Engineer: The target is a HigA family addiction module antitoxin from Xanthocytophaga, possibly a single domain of it: MQKMTIHPGLIIKSYLTQGQISSSFAAQKMGMHASQFCDILNGKRDLNSRVALLLEQEFGYSARELMHLQAEYDLEKERSLLTKQGLLP

The starting binder is a nanobody, numbered sequentially along the chain like the target: EVQLVESGGGLVQAGGSLRLSCVASGINIGNKLLAWYRQPPGNERDWVATIIFAATFYADSVKGRFTVSRDNAKNTLYLQMNSLEPEDTATYYCWDFKTEIWGQGTLVTVSS

Modelled complex:
Amino acid sequence: MQKMTIHPGLIIKSYLTQGQISSSFAAQKMGMHASQFCDILNGKRDLNSRVALLLEQEFGYSARELMHLQAEYDLEKERSLLTKQGLLP
Amino acid sequence: EVQLVESGGGLVQAGGSLRLSCVASGINIGNKLLAWYRQPPGNERDWVATIIFAATFYADSVKGRFTVSRDNAKNTLYLQMNSLEPEDTATYYCWDFKTEIWGQGTLVTVSS
């Protein structure tokens, strides 16, 4: 079974691009270092609830939806690992 | 009430093309995360493609052959399928992330 395995950072990047909001401006509004935020947007760093809530506060993106995407991403990653280890089918 | 209705499925020979449509009602699809999934006979549903605004994402098995798009004026999601292979035989569903609603599906059969 193939689940959607898109890191939520890529979805956030799409939201920002649609709103014509640069990643550096967004990081500044959220009080984050631009490099840390960029890593999230490029899928190199996990989205956590603090960042999801700041995105909701500043830009109106649903924190609940974003954290749901992160959870699905995490589960699919871990399912793959456990299956290779023989702990899941 | 939200409804998603897929159409455009059928029998096509390998190497052929088909375009699927998913007409939405009860929601405006222009700012929604929408996806195509497929369920091969006797198997679970597999993710195929996702669209949000202008950004598109694809499963590796279809990348370069399938294109997801939408027409906001018609409130319709599309899946253009080119270079079809027998392994693409499945019932194709559209899916709305926020409501978690599935369409009824449209069958695509690719013959060798």

Where do they meet?

Analyst: The nanobody's framework lies along the target's N-terminal stretch, M1 to I6. CDR2 covers helical target residues L10, I11, S14, Y15 and Q18, while CDR1 and CDR3 between them reach M4, E65, H68 and L69. All structures and outcomes here are computed predictions, and none has been confirmed by experiment.

Engineer: Take I52T with F53P, in CDR2. The binder's I52 rests on target I11 and Y15 and has a backbone hydrogen bond with S14, while F53 lies against Y15 and Q18.

Analyst: The design is far less likely to bind than the start, by the model, and has no reliable placement. Proline removes an aromatic ring and constrains the loop, either of which could matter, but the two changes can't be separated.

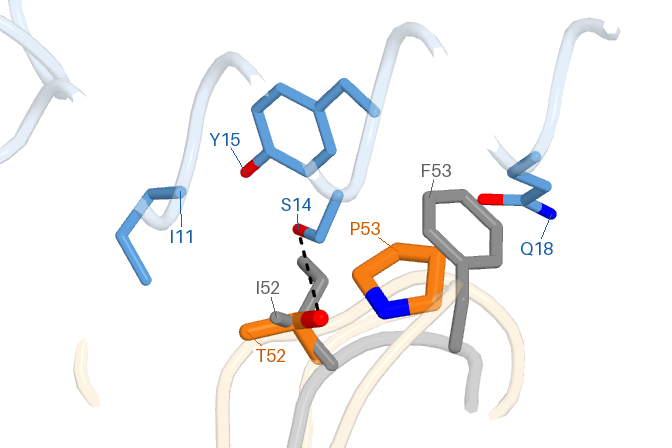
I52T and F53P near target I11, S14, Y15 and Q18, with old side chains gray, new ones orange and target residues blue. Here and below, any dashes link polar atoms that lie close in one sampled model; only those that persist from model to model count as bonds in the text.

Engineer: What about I52D with F57Y? In CDR2, F57 covers target I6, L10 and I11.

Analyst: A large predicted loss, with no dependable pose. A charge and a hydroxyl both arrive at a greasy patch, where shedding their water would probably be costly.

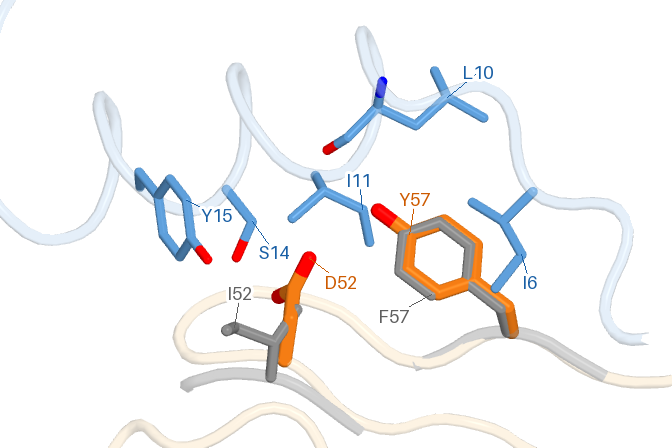
I52D and F57Y, overlaid on the earlier pose, near target I6, L10, I11, S14 and Y15.

Engineer: And I52T, F53S and E100N? The first two alter the residues on target Y15, and E100, in CDR3, only grazes H68.

Analyst: The modelled interface deteriorates sharply, leaving the binder's position uncertain. Serine can't cover Y15 and Q18 as a phenyl ring does, which may contribute.

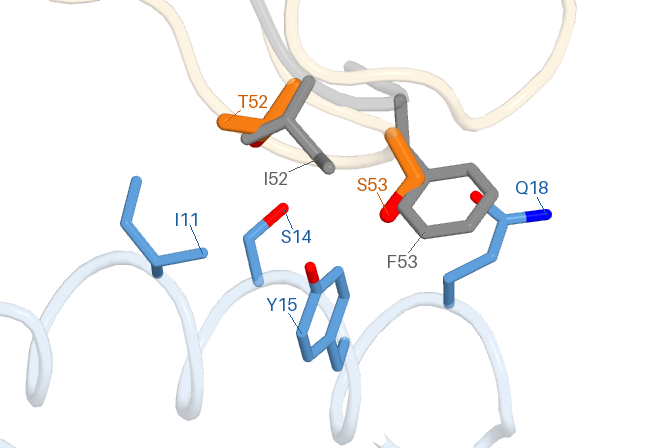
F53S and I52T, overlaid on the earlier pose, near target I11, S14, Y15 and Q18.

Engineer: How about T50V with F57H? T50, in CDR2, touches target M4 and I6, and F57 shares I6 with it.

Analyst: This design is predicted to bind much more weakly and finds no convincing pose. Valine is close to threonine in shape, so I suspect the more polar histidine on that hydrocarbon patch, though neither change appears alone.

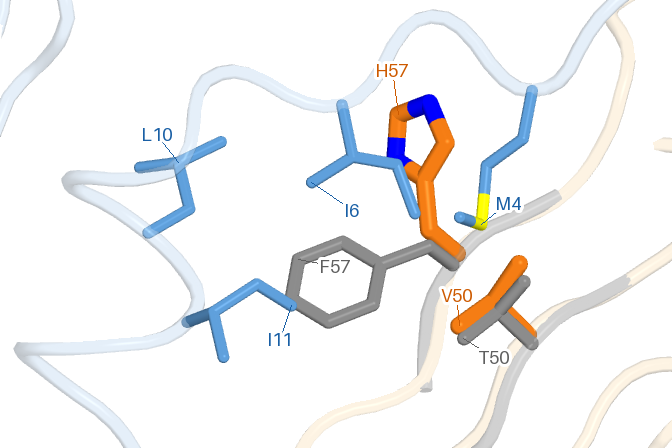
F57H and T50V, overlaid on the earlier pose, near target M4, I6, L10 and I11.

Engineer: Consider L33I, I52V and F57Y. L33, in CDR1, sits against target M4 and L69, while I52 and F57 both touch I11.

Analyst: The prediction is essentially unchanged, so the start remains the best design so far. I33 only brushes target I11, Y15, E65 and L69. V52 keeps I11 and Y15 without the S14 bond, and Y57 keeps I6 and L10 but loses I11. The binder's F97 picks up M4, so gains and losses may balance.

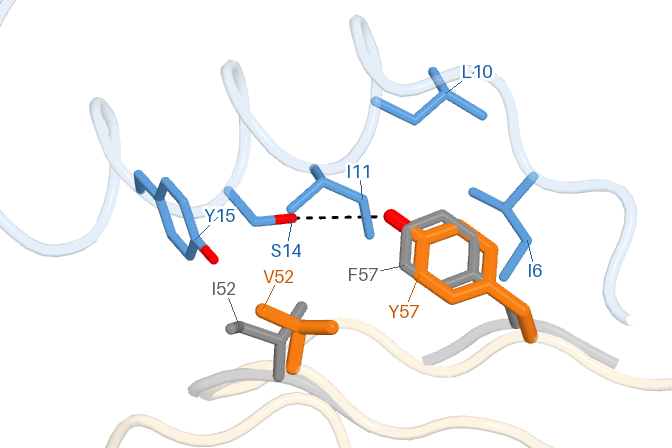
F57Y and I52V near target I6, L10, I11, S14 and Y15.

Engineer: In CDR3, what do F97Y and E100D do? F97 nestles against target E65, H68 and L69, and E100 just reaches H68.

Analyst: The modelled interface deteriorates badly, and no trustworthy pose emerges. Both changes look mild, but the added hydroxyl may not fit, or the shorter acid may disturb the loop.

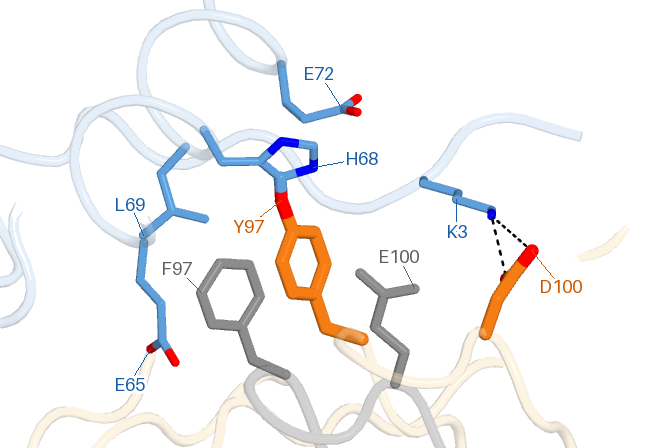
F97Y and E100D near target K3, E65, H68, L69 and E72.

Engineer: Suppose I52V and F57Y come without L33I, again replacing the residues that cover target I6, L10, I11 and Y15.

Analyst: That is a clear predicted loss against the start, with no settled pose. The same pair breaks even alongside L33I, so isoleucine at 33 seems to compensate in this setting. Its faint contacts don't explain how.

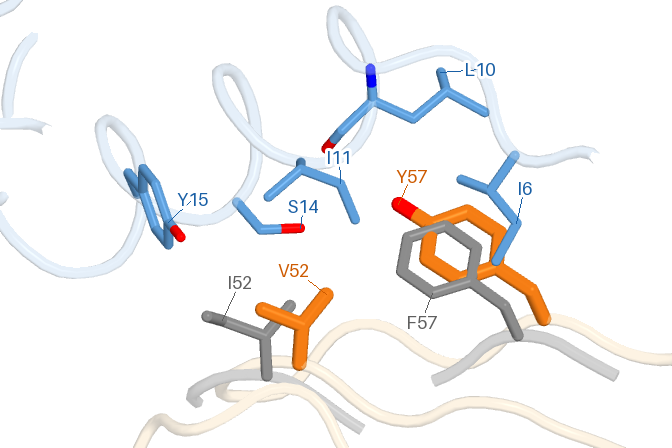
F57Y and I52V beside target I6, L10, I11, S14 and Y15.

Engineer: What happens with F97V and K98F? F97 is the ring on target E65, H68 and L69, and its CDR3 neighbor K98 hardly meets E65.

Analyst: The design is predicted to bind far more tightly and becomes the best design so far, so both changes carry forward. F98 lies against E65 and L69, and V97 touches M4, which the binder's L33 gives up. Moving the ring along the loop plausibly puts a little-used position to work, while valine finds a nonpolar partner. The credit belongs to the pair.

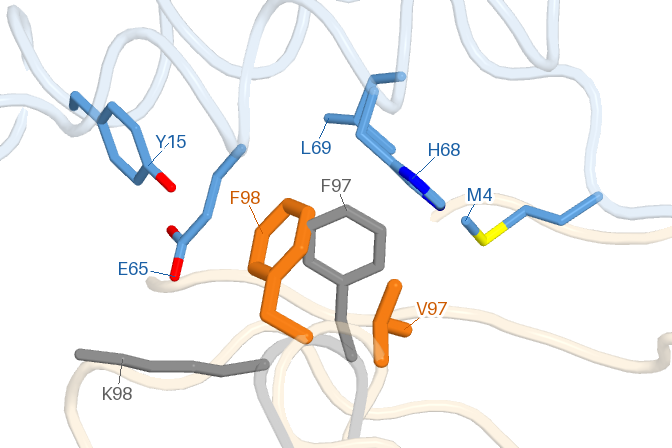
F97V and K98F near target M4, Y15, E65, H68 and L69.

Engineer: From there, take L33F and I52L. L33 now touches target L69, and I52 has Y15 and the backbone bond with S14.

Analyst: By the model, it is much less likely to bind. Yet F33 reaches M4, I11 and L69, and L52 meets I11, S14 and Y15, though without the hydrogen bond. Touching more residues need not mean fitting better: the added bulk and altered branching may crowd the area around I11.

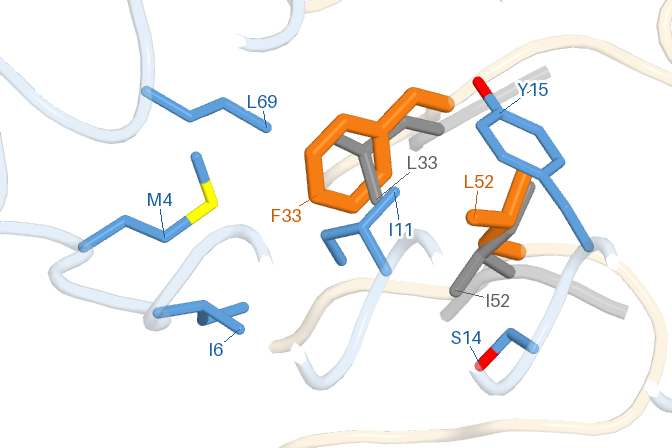
I52L and L33F near target M4, I6, I11, S14, Y15 and L69.

Engineer: And L33I with F57G, changing the leucine on target L69 and the ring over I6, L10 and I11?

Analyst: The predicted loss is large, and the binder can't be placed with confidence. Glycine leaves no side chain to cover that patch and loosens the backbone, making it the likelier cause.

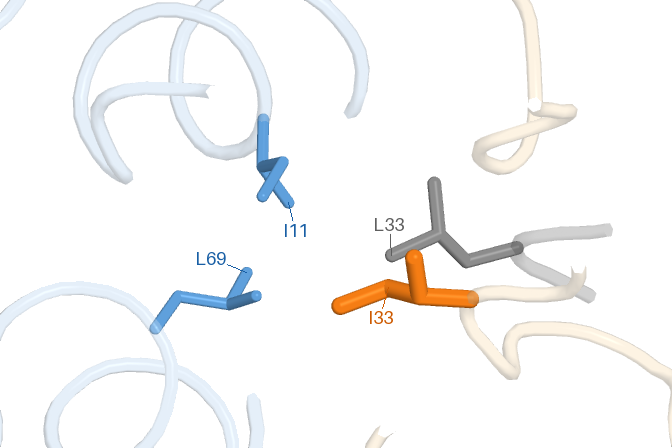
L33I near target I11 and L69.

Engineer: What of F53P, F57Y and V97L? F53 contacts target Y15 and Q18, F57 the patch around I6, and V97 contacts M4.

Analyst: Predicted binding is much weaker, with no reliable pose. Both CDR2 phenylalanines change at once, which could be enough, so this says little about leucine at 97.

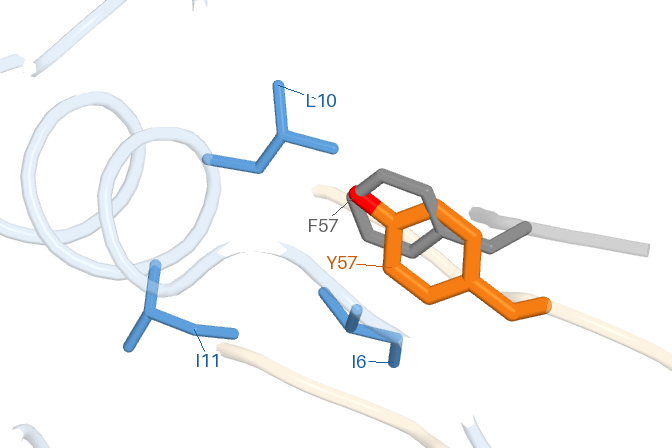
F57Y near target I6, L10 and I11.

Engineer: Take F53Y, A55S and F98V. F53 lies on target Y15 and Q18, A55 in CDR2 skims S14, and F98 covers E65 and L69.

Analyst: The modelled interface deteriorates steeply and the pose becomes uncertain. Valine probably can't replace the ring's reach at 98, although the two new hydroxyls may also cost something.

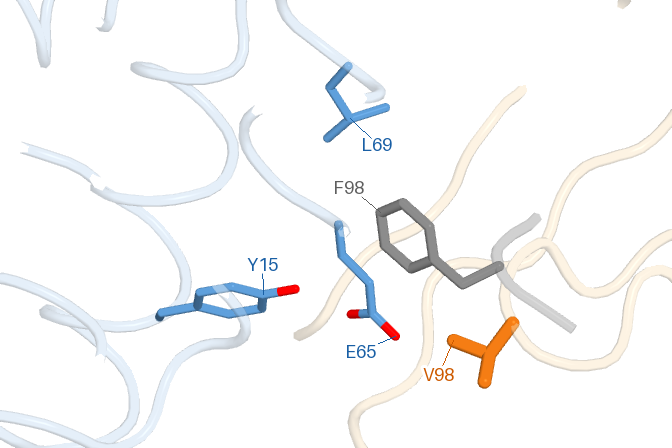
F98V, overlaid on the earlier pose, near target Y15, E65 and L69.

Engineer: How do L33Y, I52Y and F53N fare? L33 meets target L69, I52 meets S14 and Y15, and F53 meets Y15 and Q18.

Analyst: They leave the design far less likely to bind, by the model, and without a credible pose. Two bulky tyrosines may overfill the space while asparagine uncovers Y15.

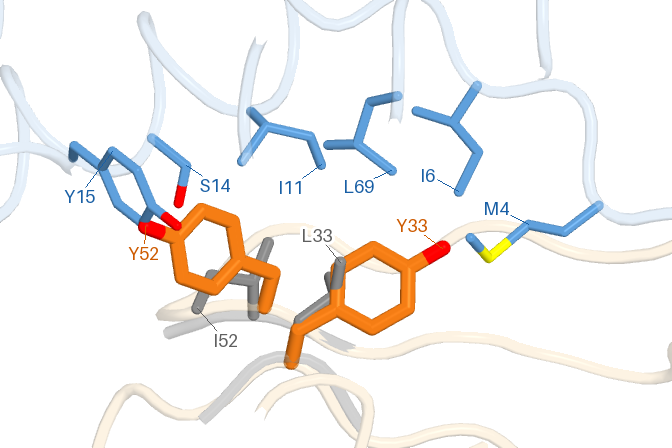
I52Y and L33Y, overlaid on the earlier pose, near target M4, I6, I11, S14, Y15 and L69.

Engineer: And F53Y with F57L, altering the ring on target Y15 and Q18 and the one on I6, L10 and I11?

Analyst: A heavy predicted loss, with no firm placement. Leucine stays greasy and tyrosine stays aromatic, so at least one of these positions appears to need a closer match to phenylalanine.

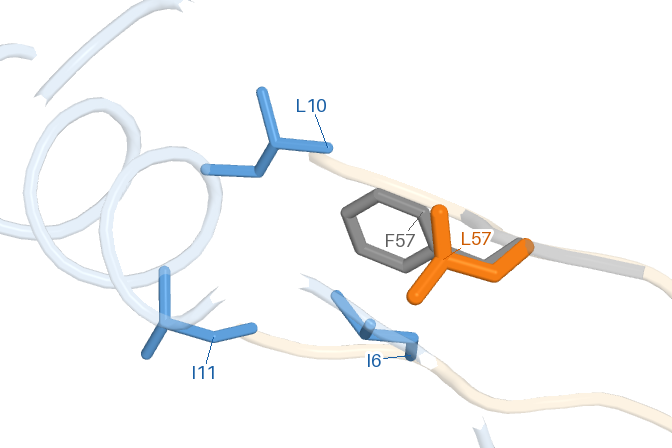
F57L, overlaid on the earlier pose, near target I6, L10 and I11.

Engineer: Consider I52M, F53R and A55K. The old residues gather around target S14, Y15 and Q18, with A55 making only a glancing contact.

Analyst: The design is predicted to bind far more weakly, and its pose is unresolved. Two positive charges arrive at an uncharged part of the target, probably with no acidic partner to repay their burial.

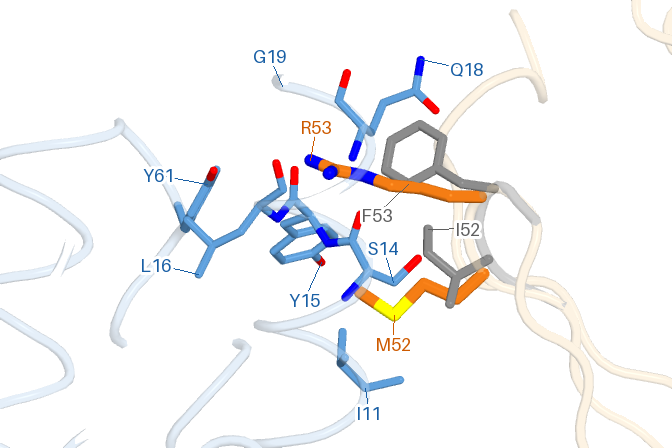
I52M and F53R, overlaid on the earlier pose, near target I11, S14, Y15, Q18 and Y61.

Engineer: What about W95M and E100N in CDR3? Neither old residue has a consistent target contact in the best design so far.

Analyst: The modelled interface improves clearly, making this the best design so far, and both changes stay. Neither new residue touches the target consistently, so contacts don't explain the gain. The loop may settle differently, or losing a negative charge may help near the target's acidic helix.

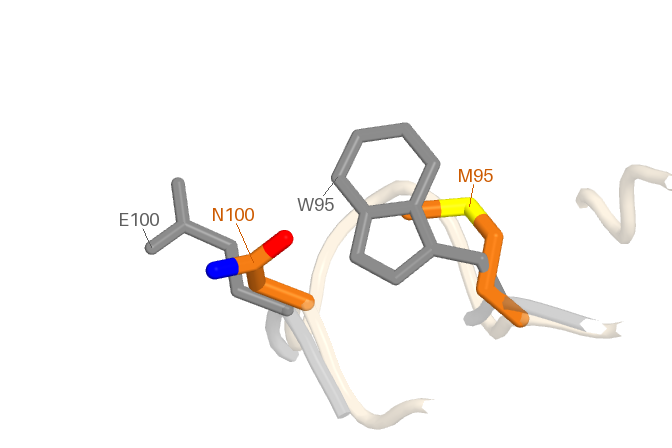
E100N and W95M, with no target residue close enough to be drawn.

Engineer: On that design, take I52T, V97F and F98H. I52 touches target Y15 and bonds with S14, V97 touches M4, and F98 lies on E65 and L69.

Analyst: It is a clear predicted gain, and all three changes are kept. The binder shifts. T52 rests on I11 and Y15. F97 sits against E65, H68 and L69, with a backbone hydrogen bond to H68, and H98 lies along R64 and E65, with one to R64. The binder's L33 gains I11 and E65, including a backbone bond to E65, while E44 leaves target M1 and D46 and W47 lose their hydrogen bonds to Q2.

A fuller grip on the helix from R64 to L69 plausibly outweighs those losses. I52T also appears in two designs with large predicted losses, but both of those remove F53.

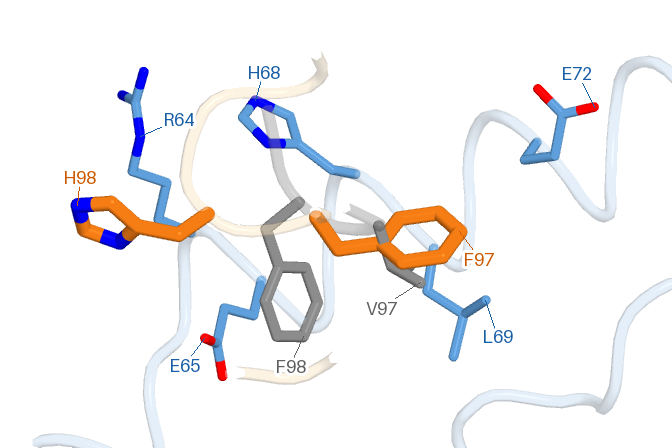
V97F and F98H near target R64, E65, H68, L69 and E72, with the old binder overlaid on the new pose.

Engineer: Which design is best overall?

Analyst: That last one, which has a confident modelled interface and is predicted to bind far more tightly than the start. It carries I52T, W95M, K98H and E100N, with phenylalanine restored at 97: EVQLVESGGGLVQAGGSLRLSCVASGINIGNKLLAWYRQPPGNERDWVATITFAATFYADSVKGRFTVSRDNAKNTLYLQMNSLEPEDTATYYCMDFHTNIWGQGTLVTVSS

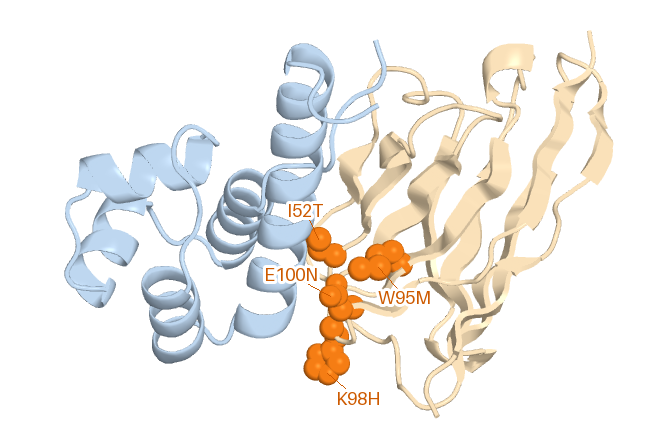
The whole final complex, with the target pale blue, the binder pale orange and side chains that differ from the start as orange spheres.

Engineer: So what does this target want from a binder?

Analyst: The predictions favor phenylalanine at binder 53, against target Y15, Q18 and Y61, and at 57, over I6 and I11. No design replacing either comes out ahead, though other changes always accompany them. Beside I11, they favor an aliphatic residue at 33 and a compact, branched one at 52, such as isoleucine or threonine.

In CDR3, they favor a ring against target E65 and L69, from 97 or 98, with F97 and H98 together also bonding to H68 and R64. M95 and N100 are favored as a pair. In the final model's framework, W47 covers target K3 to I6, Y37 hydrogen-bonds to T5, and R45 and D60 form salt bridges with E72 and K3, though no design tests these.

The predictions argue against charges in CDR2, proline or small residues in place of its rings, and bulky aromatics at 33 or 52.